User: A tyrosine on a target loop lies against two helices of an 82-residue minibinder. The target is a YdeI/OmpD-associated family protein from a Chloroflexota bacterium.

Target sequence: MTDGQLPTFHFRAHVLRDLDIPDGYMKHYVPIPDDVADALAAAAITHVEGRLNDHDFRRVIQERPDGVRCLKFGMTWLRRAGLDVDDEVMVELAEDPDPDRVDVPDELAALLADAPSVAAYWETLAPSRRKMLGYHVERAKRADTRQRRARKIIDELREEMPG

Starting binder: EEFTEADEKILRKLVEILMSGESLSSSDSLNELFERAFADEDDDVDLSISEIADKVLRVIRRYLERNGYSDADFEKFRAAFR

Predicted complex (target, then binder):
């Protein structure tokens, strides 16, 4: 066997809630069927990417105390996806080829595209800092708030830049 | 006194990742930390970059102090979010 990659897996599942986790924490999960999870584990894959319905995600495979393998989601992500507990979802799931990549929310990406010097500076920031700033934009419920937060971040980064 | 078992689990994992040299940015625990740090924030409040970092680092500092970690350990986290 020369070259093999695991396929993209497709399955249906429900968004479930872990009743043992208190409010204010990531308490929702999507179970992964055992055959899919076993195939990923056999290939030593822990970082995955995919979609719930039409919404992209990147996650680490977790194992619940009862042995169910799963993906965890917080309310920020679920709200943006229009999902809640007991919703059925179509799941696409595959290995994340670049787990260190930091995705930038659309509102911030658009402003960076229009400000090349700030975009270059953005790429010099620690990856975790970039992820934190993106989260601050993404967590806002309203589109106008997300736009306002993205602009404020850009303006403040411009003030930080040398020169 | 605000730390729950869930807080301890999140922060223990983040410390393990940092000490091992693995990337914080690829960790689900980082997303969990953000959900925790901003859980009570009003959507109408716009924080400066400094204030955003301070909210995250405050949670981390409290954990490190409770568990006997050094200022140098905290500075590693500070470098990750500044």
């Amino acid at each position: 066997m020369t070259d093999g990659q695991l396929p993209t897996f497709h399955f249906r599942a429900h968004v479930l809630r872990d009743l043992d986790i208190p409010d204010g924490y990531m308490k929702h999960y999507v179970p992964i069927p055992d055959d899919v999870a076993d195939a990923l584990a056999a290939a030593a894959i822990t970082h995955v990417e995919g979609r719930l319905n039409d919404h992209d995600f990147r996650r680490v495979i977790q194992e619940r105390p009862d042995g169910v393998r799963c993906l965890k989601f917080g309310m920020t992500w679920l709200r943006r996806a229009g999902l809640d507990v007991d919703d059925e979802v179509m799941v696409e799931l595959a290995e994340d080829p670049d787990p260190d990549r930091v995705d930038v929310p659309d509102e911030l990406a658009a402003l960076l595209a229009d400000a090349p010097s700030v975009a270059a500076y953005w790429e010099t920031l620690a990856p975790s800092r970039r992820k934190m700033l993106g989260y601050h934009v993404e967590r806002a419920k309203r589109a106008d708030t997300r736009q306002r937060r993205a602009r404020k971040i850009i303006d403040e980064l411009r003030e930080e830049m040398p020169g | 006194e605000e730390f729950t078992e869930a807080d301890e689990k999140i922060l223990r994992k983040l410390v393990e990742i940092l000490m091992s040299g693995e990337s914080l940015s690829s960790s689900d625990s980082l997303n969990e930390l953000f959900e925790r740090a901003f859980a009570d924030e009003d959507d109408d409040v716009d924080l400066s970059i400094s204030e955003i970092a301070d909210k995250v680092l405050r949670v981390i500092r409290r954990y490190l102090e409770r568990n006997g970690y050094s200022d140098a350990d905290f500075e590693k986290f500070r470098a990750a979010f500044r």

How do they fit together?

Model: That tyrosine, target Y25, meets binder helices 1 and 2. Binder helices 2 and 3 cover target M132, Y135 and H136, and an acidic binder loop faces target R139, R148 and R149. These structures and binding effects may be plausible, but all are computed, not measured.

User: Does substituting F to Y at position 38 and A to S at position 80 improve binding?

Model: No, the prediction is roughly neutral, so the start remains the running best. In helix 2, Y38 keeps the packing on target Y135 and R139 and adds a hydrogen bond to H136. Binder S80 repeats alanine's backbone bonds.

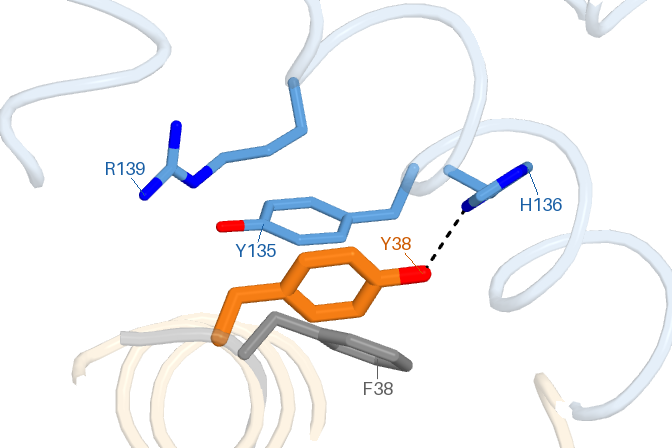
F to Y at position 38 beside target Y135, H136 and R139, with old side chains gray, new ones orange and target residues blue. Throughout, dashed lines are the polar contacts of just the one model drawn; the text follows the consensus of the predictions, so the two can differ.

User: Would A to H at position 6, S to A at position 25 and A to E at position 80 disrupt binding?

Model: No, they enhance predicted binding, and this design becomes the running best. The larger H6 in helix 1 extends its packing from target Y25 to I21 and P22. Binder E80 offers target S128 a side-chain hydrogen bond, while binder A25 keeps serine's contacts. The wider packing may help, but no substitution is isolated.

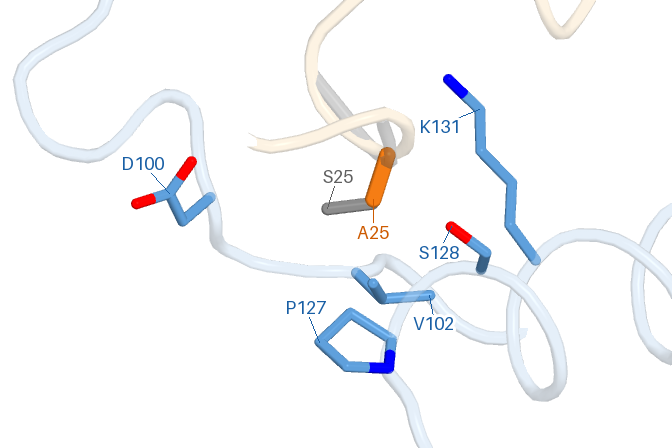
S to A at position 25, near target P127 and K131.

User: What is the expected outcome of E to R at position 32, E to A at position 35 and A to V at position 53?

Model: Probably diminished binding. In helix 2, R32 gives up the salt bridge to target K72, and A35 cannot hydrogen-bond to target T76 and Y135. Binder V53 still rests on target M132, so the lost glutamates are the likelier cause.

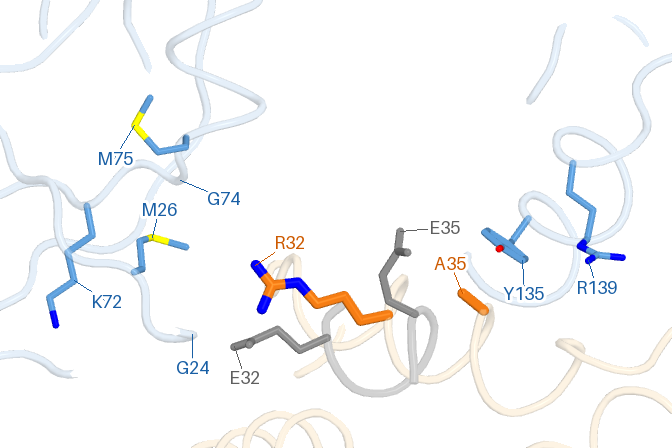
E to R at position 32 and E to A at position 35, near target M26, K72 and Y135.

User: Can you tell me whether D to E at position 28 and A to K at position 39 improve or worsen binding?

Model: Neither; the prediction looks neutral. Binder E28 loses aspartate's hydrogen bond to the target V60 backbone and shifts its packing from R59 to Q62. Binder K39 settles against target G24, possibly compensating.

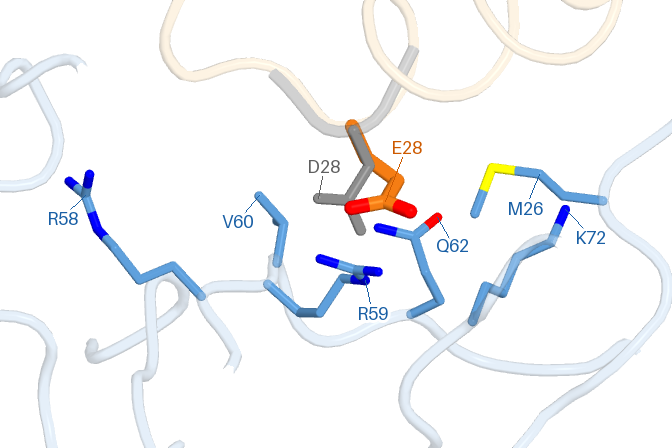
D to E at position 28, near target R59, V60 and Q62.

User: Do I to Y at position 10, E to L at position 35 and F to Q at position 81 improve binding?

Model: No, they make predicted binding worse. Binder Y10 still meets target Y25, but L35 exchanges its hydrogen bonds for packing on target Y25 and M26. In helix 4, polar Q81 loses phenylalanine's packing on target S128 and M132. Either loss could matter.

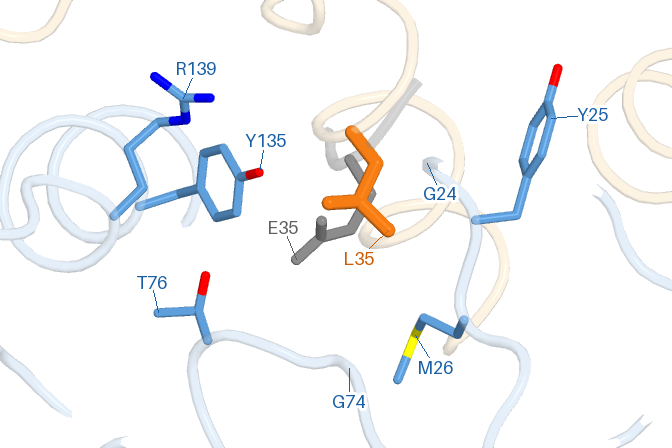
E to L at position 35, near target Y25, M26, T76 and Y135.

User: Would D to E at position 7 and F to S at position 38 disrupt binding?

Model: Yes, modelled binding is disrupted. The longer binder E7 loses the hydrogen bond to target Y25, and little S38 cannot cover target Y135 and R139. Since tyrosine is tolerated at 38, an aromatic ring may be what counts there.

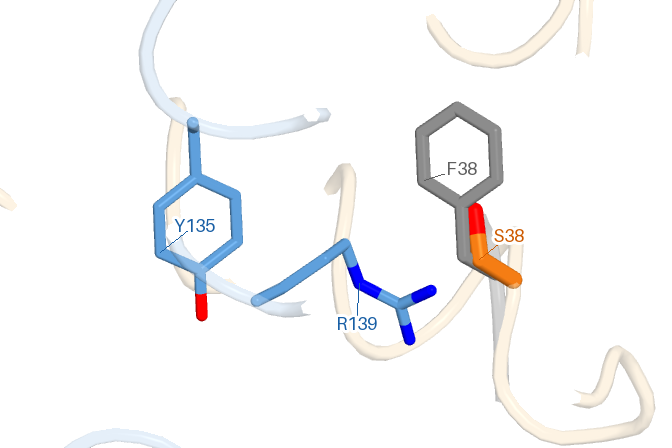
F to S at position 38, near target Y135 and R139.

User: What is the expected outcome of S to L at position 26, D to V at position 43 and E to S at position 80?

Model: Probably weaker binding. Binder L26 reaches target D100 but loses a backbone hydrogen bond to target H47. Binder V43 leaves target K141 and removes an acid from a loop facing basic residues. Binder S80 keeps its backbone bonds, so the loop changes seem more suspect.

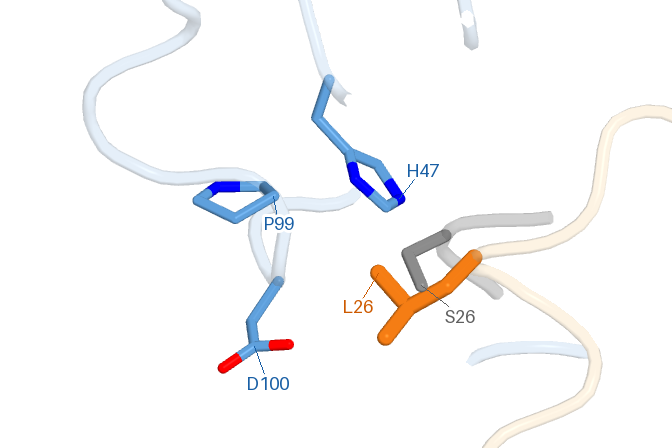
S to L at position 26, near target H47, P99 and D100.

User: Do S to N at position 23, S to A at position 26 and E to A at position 80 improve or worsen binding?

Model: Neither, by prediction. Binder N23 gains a hydrogen bond to target D100, and A26 preserves serine's contacts with target H47 and P99, suggesting that small residues fit there. Binder A80 retains backbone bonds to target S128 and R129, so glutamate looks dispensable.

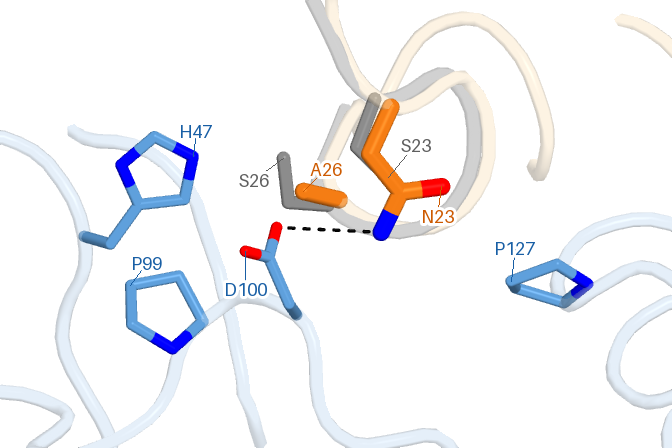
S to N at position 23 and S to A at position 26, near target H47, P99 and D100.

User: Do L to R at position 30, E to D at position 35 and R to H at position 36 improve binding?

Model: No, predicted binding is far worse. Binder R30 moves from target S128 to K131, bringing positive charges together. The shorter D35 keeps target Y135 and pairs with R139 but loses T76, while binder H36 lets go of target Y25. The damage may be shared along helix 2.

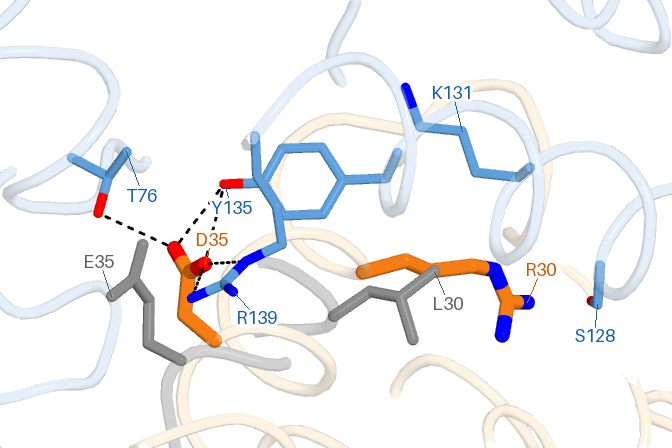
E to D at position 35 and L to R at position 30 near target T76, K131 and Y135, with the old binder overlaid on the new pose.

User: Would L to I at position 30 and V to S at position 45 disrupt binding?

Model: No, predicted binding looks undisturbed. Binder I30 stays hydrophobic and lies against target S128 and K131. Loop residue S45 loses a backbone bond to target R149, while binder D46 switches a salt bridge from R149 to K152.

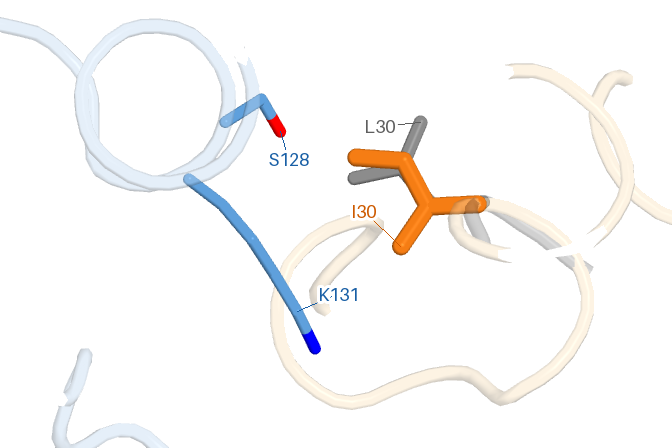
L to I at position 30, near target S128 and K131.

User: What is the expected outcome of E to M at position 32 and L to H at position 47?

Model: Probably reduced binding. Binder M32 keeps the packing on target M26 but cannot pair with K72, and binder H47 only grazes target H136, where leucine sits snugly. Both losses plausibly contribute.

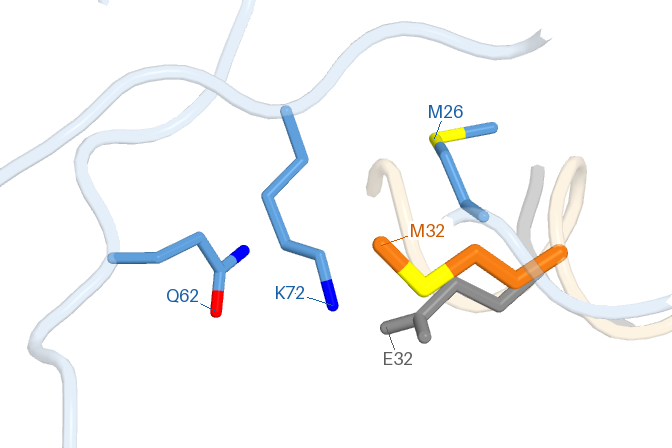
E to M at position 32, near target M26 and K72.

User: Can you tell me whether I to R at position 10, E to F at position 35 and F to M at position 81 improve or worsen binding?

Model: They worsen it, by prediction. Binder R10 leaves target Y25 and approaches the like-charged K72. Binder F35 spreads over target G24, Y25, M26 and G74, which apparently cannot make up for that and its lost hydrogen bonds. Binder M81 preserves phenylalanine's contacts.

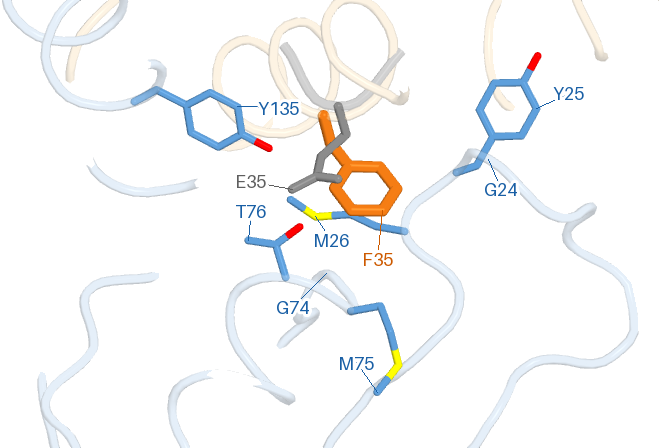
E to F at position 35, near target Y25, M26 and G74.

User: Do E to D at position 41 and E to Y at position 80 improve binding?

Model: No, they are predicted to be roughly neutral. Binder D41 gains salt bridges to target R139 and R149, but binder D46 loses its own to R149, perhaps cancelling the gain. Binder Y80 again binds through its backbone.

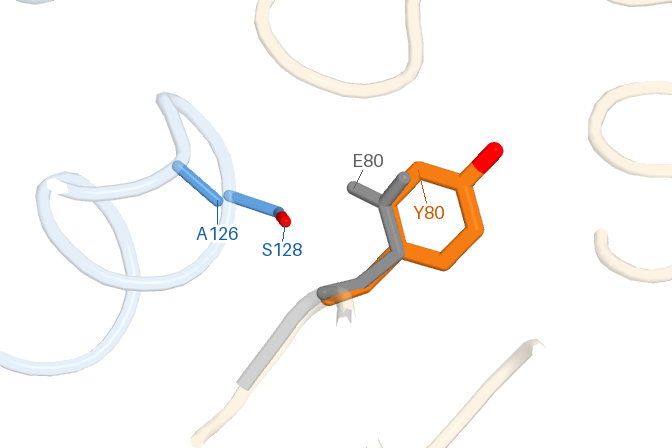
E to Y at position 80, near target A126 and S128.

User: Would S to D at position 27, F to Y at position 34 and R to M at position 82 disrupt binding?

Model: Yes, computed binding suffers. Binder Y34 leaves target K131 and hydrogen-bonds to H136, while positions 27 and 82 remain marginal. Helix 1 loses contacts with target P22 and Y25, which may reflect a shifted fit, but the contacts leave the cause unclear.

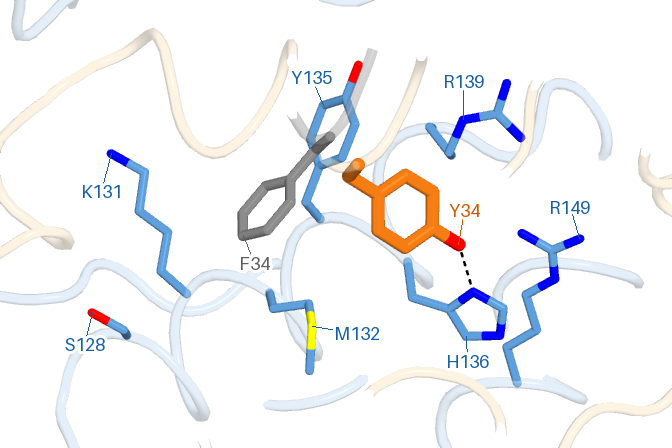
F to Y at position 34, near target K131, M132, Y135 and H136.

User: What is the expected outcome of N to W at position 31, E to L at position 32 and R to W at position 82?

Model: Probably greatly diminished binding. Binder W31 and L32 both lean on target M26, giving up the hydrogen bond to K131 and the salt bridge to K72. Binder W82 stays peripheral. Hydrophobic side chains seem poor partners for these lysines.

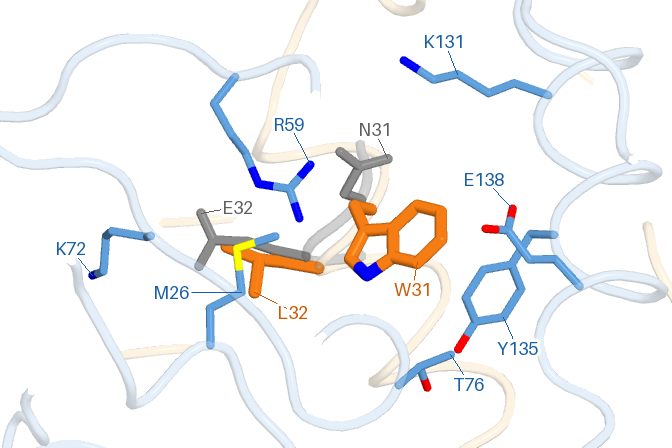
N to W at position 31 and E to L at position 32, near target M26, K72 and K131.

User: Do N to D at position 31 and I to L at position 49 improve or worsen binding?

Model: They improve predicted binding, giving a new running best. Binder D31 replaces a hydrogen bond to target K131 with salt bridges to both K131 and R59. In helix 3, L49 keeps isoleucine's contacts with target L133, I153, E156 and L157. Charge pairing is the more visible explanation, though leucine's shape may contribute.

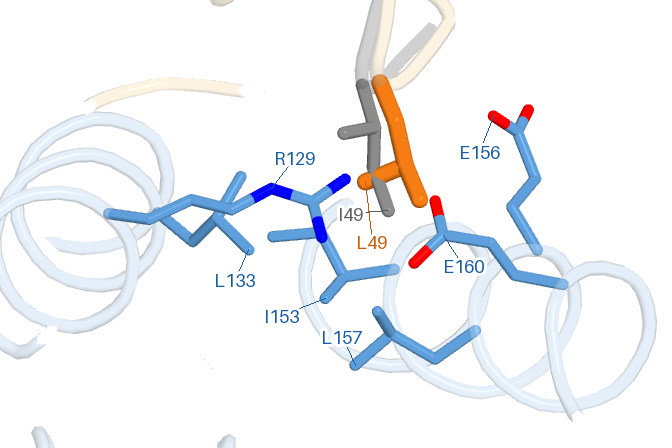
I to L at position 49, near target L133, I153, E156 and L157.

User: Do A to Y at position 25 and D to I at position 31 improve binding?

Model: No, predicted binding is far worse. Binder Y25 adds packing on target D100, V102 and S128, but I31 trades both salt bridges for packing on target M26 and K131. As with tryptophan, a hydrophobe seems ill-suited to this basic spot, though the bulky tyrosine may share responsibility.

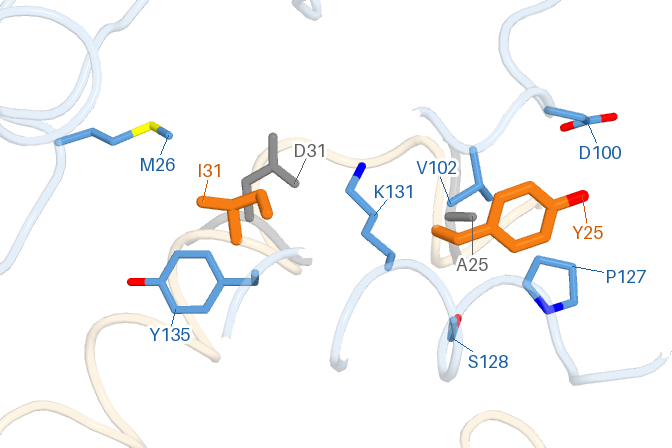
A to Y at position 25 and D to I at position 31, near target D100, P127 and K131.

User: Which design is best overall?

Model: The one carrying H6, A25, D31, L49 and E80. It is predicted to bind far better than the start, with a confidently modelled interface.

Final binder: EEFTEHDEKILRKLVEILMSGESLASSDSLDELFERAFADEDDDVDLSLSEIADKVLRVIRRYLERNGYSDADFEKFRAEFR

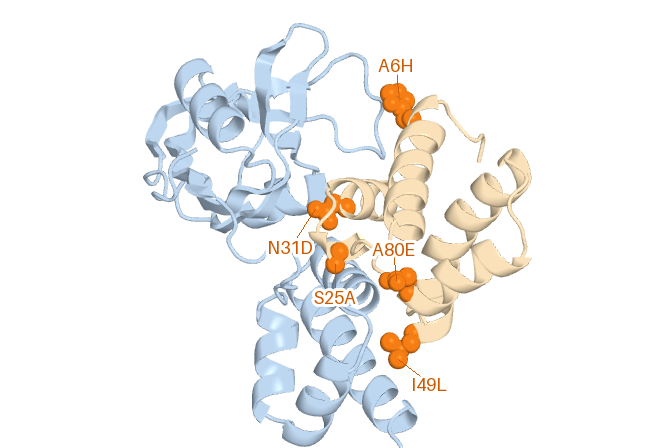
The final complex, with the target pale blue, the binder pale orange and side chains that differ from the start as orange spheres.

User: What does this target want from a binder?

Model: The predictions favor acids along helix 2: D31 for target R59 and K131, E32 for K72, and E35 for T76 and Y135. They favor binder H6, D7, I10 and R36 around target Y25, and an acidic loop facing target R148 and R149.

They also favor nonpolar cover: binder F34 and F81 on target M132, an aromatic at 38 against R139, L47 on H136, and L49 against L133, I153 and L157. Small residues appear to suit binder positions 25 and 26, while position 80 accepts varied side chains.

Because the substitutions come in groups, each preference is an inference. The predictions argue against arginine at binder positions 10, 30 or 32, against shortening E35, and above all against trading the acids at 31, 32 and 35 for hydrophobic packing.